# Reshaping a nanobody against a single-stranded DNA-binding protein

The surface covered by this nanobody consisted mostly of β-strands, with a few adjoining loops, on the single-stranded DNA-binding protein of Mycobacteroides. It offered a mixture of charged side chains, aromatic rings and exposed backbone.

Target sequence: MPTTLTFIGNLAADPDLRFTPNGTAVAHFTLIDTPRKFDKQTNEFKDGEPIRQRVVVWGDQAENIAETATKGMRLWAIGHLEQRPEFEKDGEKIRPAVELNAEEVGPSLKWATATVTKATRKKAQG

Starting nanobody: QVQLVESGGGPVEAGGSLRLSCAASGRVSGYYDMAWFRQAPGKEREFLSVLDLEYGFTSIADSVKGRFTMSRDPAKITVYLQMNGLKPEDTAVYYCAARPKDGDSSFRSPSSYDDWGQGTQVTVSS

The predicted pose of the binder on its target:
Amino acid sequence: MPTTLTFIGNLAADPDLRFTPNGTAVAHFTLIDTPRKFDKQTNEFKDGEPIRQRVVVWGDQAENIAETATKGMRLWAIGHLEQRPEFEKDGEKIRPAVELNAEEVGPSLKWATATVTKATRKKAQG
Amino acid sequence: QVQLVESGGGPVEAGGSLRLSCAASGRVSGYYDMAWFRQAPGKEREFLSVLDLEYGFTSIADSVKGRFTMSRDPAKITVYLQMNGLKPEDTAVYYCAARPKDGDSSFRSPSSYDDWGQGTQVTVSS
């Protein structure tokens, strides 16, 4: 049974949009959630350790999020966690971070507004 | 540490083709991106293309889309840049670069790449 996750955070860098040899779009990006923690010594809230989640998006949605989102934008992603296989790097075994394979992504409207445009240019309108 | 060696540059007539190669050695694996950049005299380094070594997913800069193609040799850690329809404005030093895929920075930014080749000169005459 796949592990589902909803992750909301700020985009660490512009989405990494690429294409498979067959032309299918894929986007990778990282969302960052930085919790606020009360510091008893200063009697103030400060940033806690950031929580980083790598996300993968496929197909038309990959192109759409890459066109929509830029570094720092607050996004949400809903999908399933996937552990990529262990591999060797310089004779050492490396376990990659889990990825959130997103079923859907979108901008967060908690602190922002958005104008939505129907995707037409690369969706074969005709 | 990754060592990168470009080859295949040289003079070519306008309209001609060249195929650049970049062989990687050292601590490089499928966990890396390899990219091509170029720098014309008096200009900043320009992103051309990126390929991930694990799956071969690519992105090509709009300025050369349709003329340049990036590929890899699956048996070696070698990537190629096939350049067709060359124009005098393609005259530049062409650089191969490599980075780990787990970074959050844009693959278009030269600063996101840890390792660079020495470059190979491409000169397109009219």

All structures were predicted, and every effect on binding was computed from those models rather than measured. Residues are numbered sequentially along each chain, without an antibody numbering scheme.

In the starting model, target R18 formed a salt bridge with binder D33, touched binder V50, F57 and F107, and lay near the like charge of binder R99. Binder T58 made a backbone hydrogen bond with target F19, binder D104 engaged target T30 and R52, and binder Y31 rested against target F87. Each trial made replacements in the incumbent, the best nanobody so far, and was compared with it.

## Trial 1: Y55->L/S106->R/F107->Y

Predicted binding was reduced, and the starting design remained the incumbent. In CDR3, F107 had lain against target D16 and R18, whereas tyrosine kept only D16. Binder L55 grazed target P21, and R106 found no stable partner. The pose shifted, adding a hydrogen bond from binder S59 to the target L17 backbone and a contact between binder D104 and target A13. The extra hydroxyl at 107 may have fitted poorly, though its effect was not isolated.

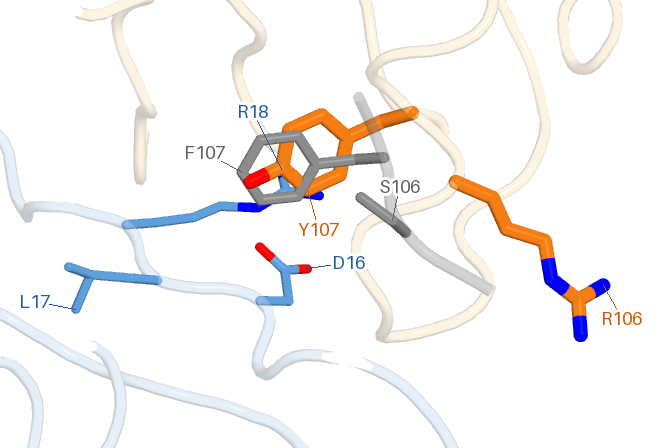
F107->Y and S106->R are shown with target D16, L17 and R18, with old side chains in gray, new ones in orange and target residues in blue. Here and below, any dashes link polar atoms that lie close in one sampled model; only those that persist from model to model count as bonds in the text.

## Trial 2: D33->N/S59->F

This pair was computed to be strongly unfavorable, and no reliable complex emerged. D33 in CDR1 had paired with target R18, and asparagine has a similar shape but no charge. S59 in CDR2 had only brushed target L17 and R18. Losing the salt bridge was a plausible cause, as was crowding by the new ring.

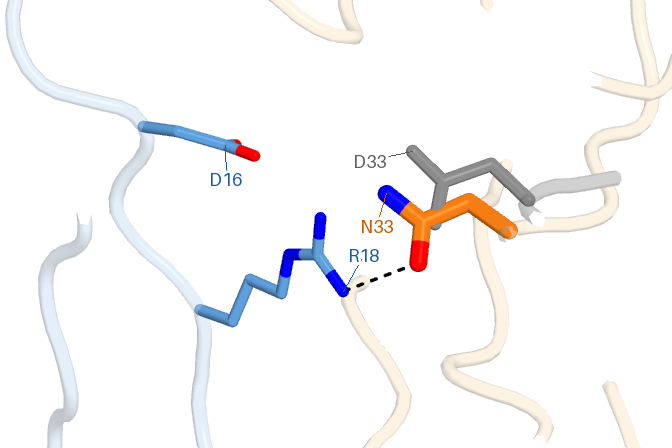
D33->N is shown with target D16 and R18.

## Trial 3: G26->R/Y55->F/F57->R

The modelled interface deteriorated sharply, leaving the nanobody's placement uncertain. Of the three original residues, only F57 in CDR2 had made steady contacts, with target R18, T20, V26 and W58. Arginine there would bring a positive charge into a partly nonpolar patch beside another arginine, making it the likeliest culprit.

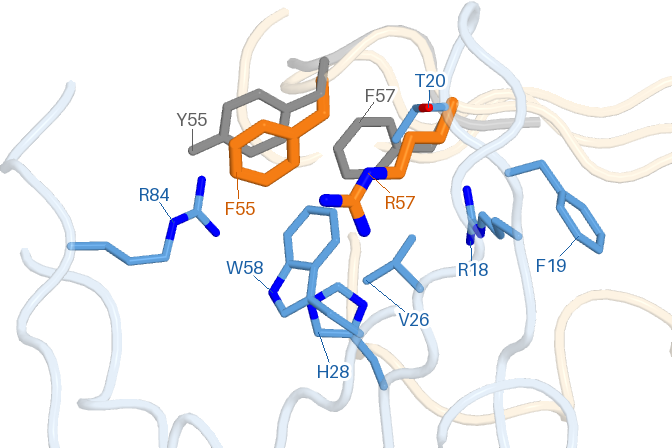
F57->R and Y55->F are laid onto the incumbent's pose, with target residues including R18, T20, V26 and W58.

## Trial 4: D52->P/F107->H

Predicted affinity was far lower, and the variant could not be placed with confidence. Histidine would offer target D16 and R18 a smaller, more polar ring than binder F107 had. Binder D52 had scarcely reached R18, but proline could have distorted CDR2, so either replacement might have been responsible.

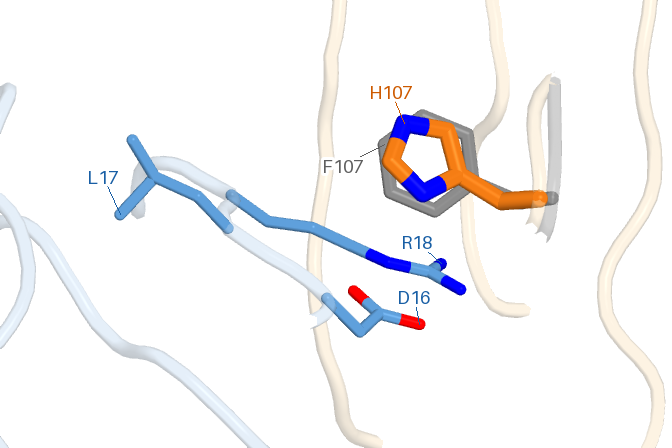
F107->H is superimposed on the incumbent's pose beside target D16, L17 and R18.

## Trial 5: S29->H/T58->A/S106->R

Predicted binding was essentially unchanged, so the incumbent stayed. Binder A58 preserved the hydrogen bond with target F19, which used only backbone atoms. H29 in CDR1 reached target K89, while binder R106 again had no steady partner. A shift in pose brought binder Y31, D104 and S105 to target P96, A13 and D14, respectively, but separated binder F107 from target R18. Gains and losses may have cancelled.

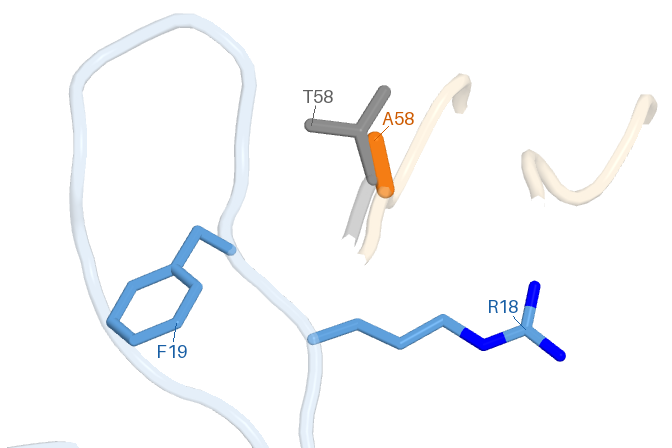
T58->A is shown with target R18 and F19.

## Trial 6: Y55->M/T58->S

The modelled interface improved, and this variant became the incumbent. In CDR2, S58 retained the backbone bond with target F19, and M55 lightly touched target P21 where tyrosine had made no lasting contact. These small differences did not explain the gain.

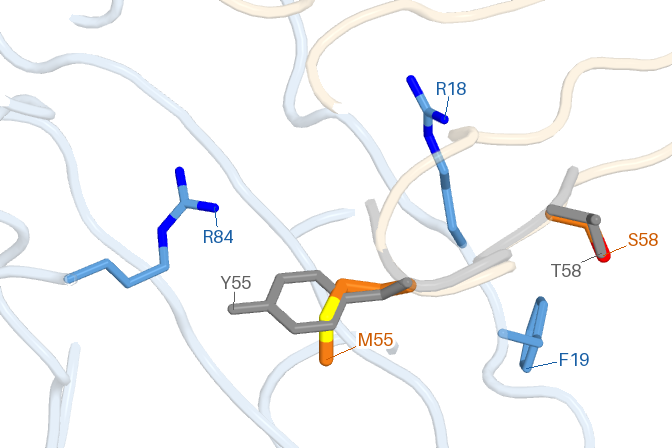
T58->S and Y55->M appear with target R18, F19 and R84.

## Trial 7: D33->E/D102->W

Predicted affinity was lower, and neither replacement was kept. Binder E33 still formed the salt bridge with target R18 and avoided aspartate's closeness to target D16. In CDR3, however, a backbone hydrogen bond between D102 and target R54 gave way to a glancing contact from tryptophan. That loss, or a poorer fit of the longer acid at 33, could have accounted for the decline.

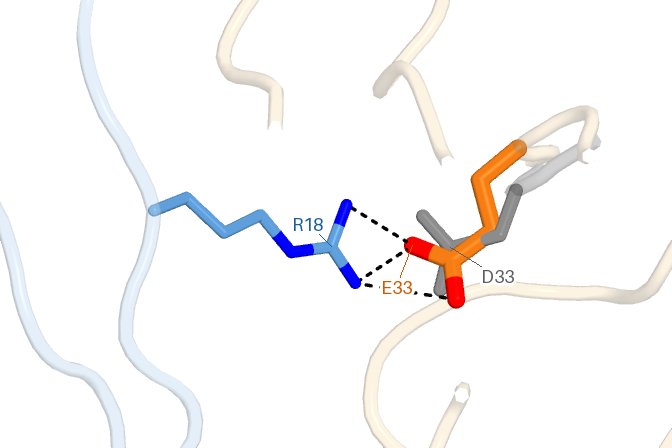
D33->E is shown beside target R18.

## Trial 8: R27->V/D33->V/D52->S

Predicted binding was greatly reduced, with no trustworthy pose. Binder R27 had touched target D90, while binder D52 had been only marginally in contact with target R18. Valine at 33 could not supply the salt bridge to R18. Together with trial 2, this suggested that the charge mattered, although both trials included other replacements.

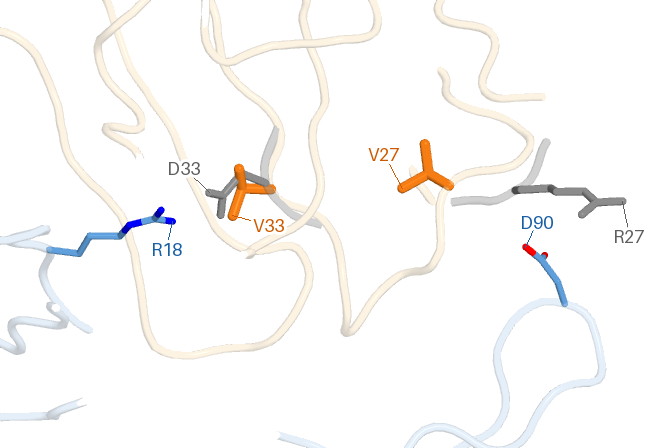
R27->V and D33->V are laid onto the incumbent's pose with target R18 and D90.

## Trial 9: F57->I/P100->E/G103->W

The combination was computed to be favorable, and all three replacements were carried forward. Two CDR3 positions that had lacked steady contacts joined the interface: E100 formed a salt bridge with target K89, and W103 spread across target D16, H28, R54 and E99. Tryptophan offers a broad surface where glycine has no side chain at all.

In CDR2, I57 kept target R18, T20 and V26, gained F19 and gave up W58. Binder M55 now settled against target H28 and W58, perhaps using room left by the departed ring. The gain could not be assigned to any single replacement.

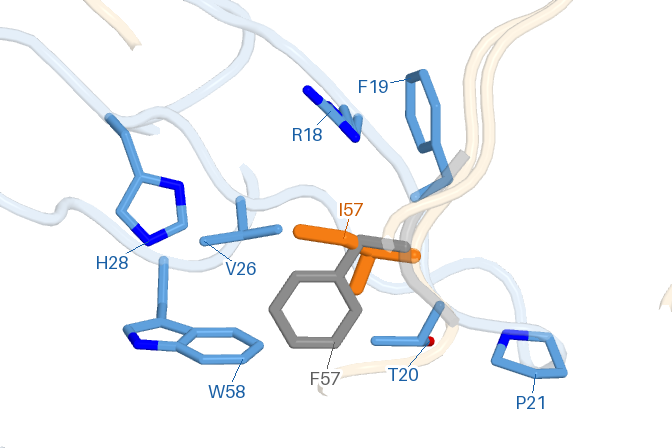
F57->I is shown among target R18, F19, T20, P21, V26, H28 and W58.

## Trial 10: R27->Q/D33->E/D104->N

The modelled interface deteriorated, and the incumbent stood. Binder Q27 lost the salt bridge that arginine had made with target D90. Binder N104 kept the hydrogen bond to target T30 but lost the bridge to R52. Neutral amides probably substituted poorly for these charges. Binder E33 still paired with target R18, though its presence in a second unfavorable variant left it under suspicion.

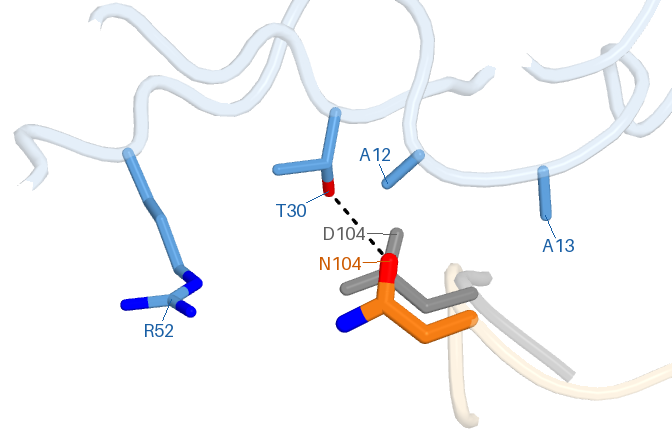
D104->N appears with target A12, A13, T30 and R52.

## Trial 11: R27->Y/V50->P/E100->L

Predicted affinity was much lower. Binder Y27 no longer held target D90, and binder L100 lay against target F87 and K89 without glutamate's salt bridge. Binder P50 still touched target R18, but proline lacks a backbone NH and may have strained the local fold. Binder K101 also moved from target R84 toward R18, another like charge. New contacts from binder W103 to target F29 and V55 evidently did not compensate.

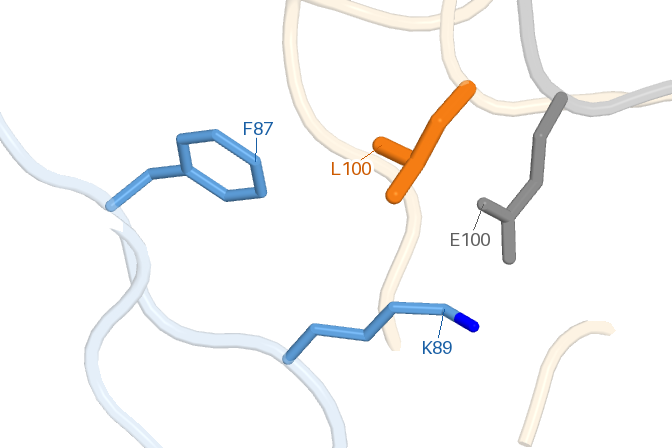
E100->L is shown with target F87 and K89.

## Trial 12: Y31->D/I57->L/S59->T

Predicted binding stayed about level, and the variant was not adopted. In CDR1, Y31 had touched target F87 and hydrogen-bonded to the P85 backbone; aspartate instead formed a salt bridge with target K89. Binder T59 gained a hydrogen bond to the target L17 backbone. Meanwhile, binder L57 lost target F19, and binder M55 lost target H28 and W58. New polar bonds seemed to have been paid for in packing.

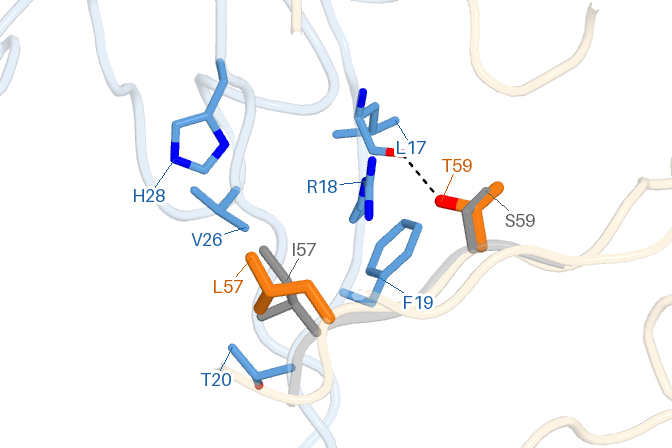
I57->L and S59->T appear with target L17, R18, F19, T20, V26 and H28.

## Trial 13: M55->Y/S58->I/E100->R

These replacements were computed to be highly unfavorable and yielded no dependable pose. Arginine at binder position 100 would turn the attraction to target K89 into repulsion. Methionine's fit against target H28 and W58 was also given up, and bulky I58 might have disturbed the backbone bond with target F19. Since the starting design had accommodated Y55, the other two replacements seemed likelier causes.

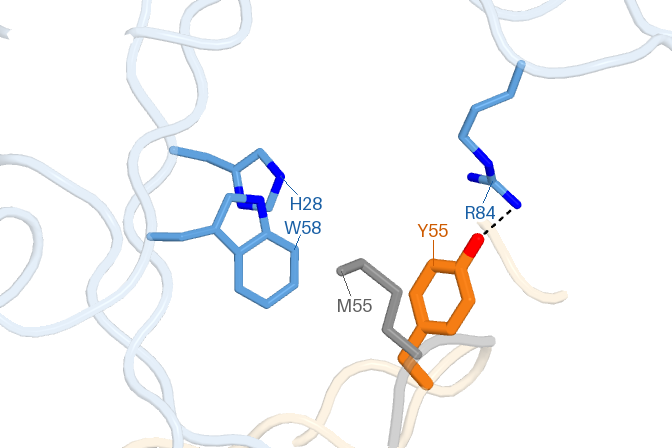
M55->Y is shown with target H28, W58 and R84.

## Trial 14: S29->Y/K101->T/S105->L

Predicted affinity was higher, making this variant the incumbent. Y29 in CDR1 lay against target E88 and K89, where serine had made no steady contact. In CDR3, T101 removed a positive charge near target R84 and just brushed R18, while L105, like serine before it, had no stable partner. Binder W103 exchanged target E99 for R18, and binder Y31 lost target F87. Added aromatic packing and relief of repulsion were both plausible contributors.

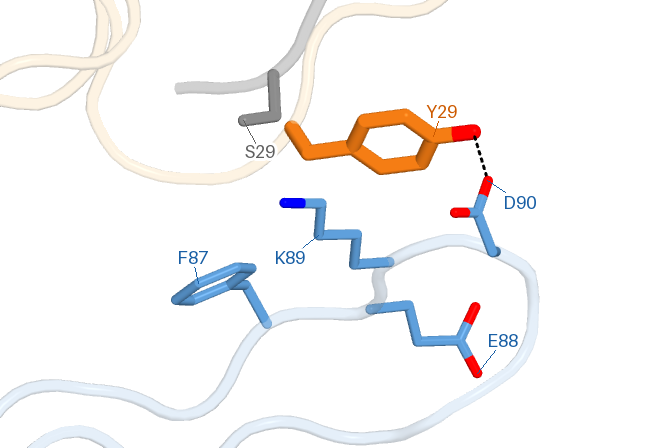
S29->Y appears with target F87, E88, K89 and D90.

## Trial 15: I57->L/S58->T/F107->K

Predicted binding was severely reduced, and the model gave no convincing placement. Binder L57 had been tolerated in trial 12 and T58 in the starting design, so suspicion fell mainly on K107. It removed the ring that had rested on target D16 and R18 and would put a positive charge near that arginine.

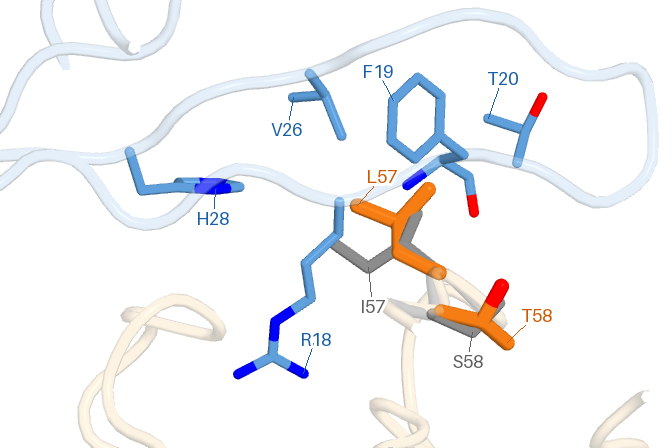
I57->L and S58->T are laid onto the incumbent's pose with target R18, F19, T20, V26 and H28.

## The resulting design

The best design came from trial 14 and carried S29->Y/Y55->M/F57->I/T58->S/P100->E/K101->T/G103->W/S105->L. Its interface was predicted with confidence, and its computed binding was greatly improved over the start.

Final nanobody: QVQLVESGGGPVEAGGSLRLSCAASGRVYGYYDMAWFRQAPGKEREFLSVLDLEMGISSIADSVKGRFTMSRDPAKITVYLQMNGLKPEDTAVYYCAARETDWDLSFRSPSSYDDWGQGTQVTVSS

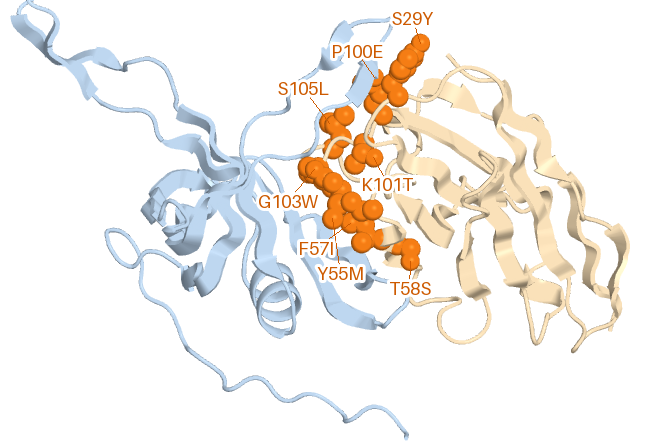
The whole final complex shows the target in pale blue and the binder in pale orange, with side chains that differ from the start as orange spheres.

## What this target wanted from a binder

The predictions favored surrounding target R18 with an aspartate at binder position 33 and hydrophobic side chains at 50, 57, 103 and 107. In the best design, binder W103 and F107 also covered target D16, I57 reached target F19, T20 and V26, and flexible M55 met target H28 and W58. Binder position 58 bonded to target F19 through its backbone, and did so with serine, threonine or alanine.

Farther out, the models favored complementary charges: binder D104 with target R52, binder E100 with target K89 and, less certainly, binder R27 near target D90. An aromatic residue at binder position 29 and a neutral one at 101 accompanied a further predicted gain.

The predictions argued against neutralizing or reversing the acids at 33, 100 and 104, placing a positive charge at 57, making 107 more polar, or introducing proline at 50 or 52. Because replacements always came in groups, each of these preferences remained an inference.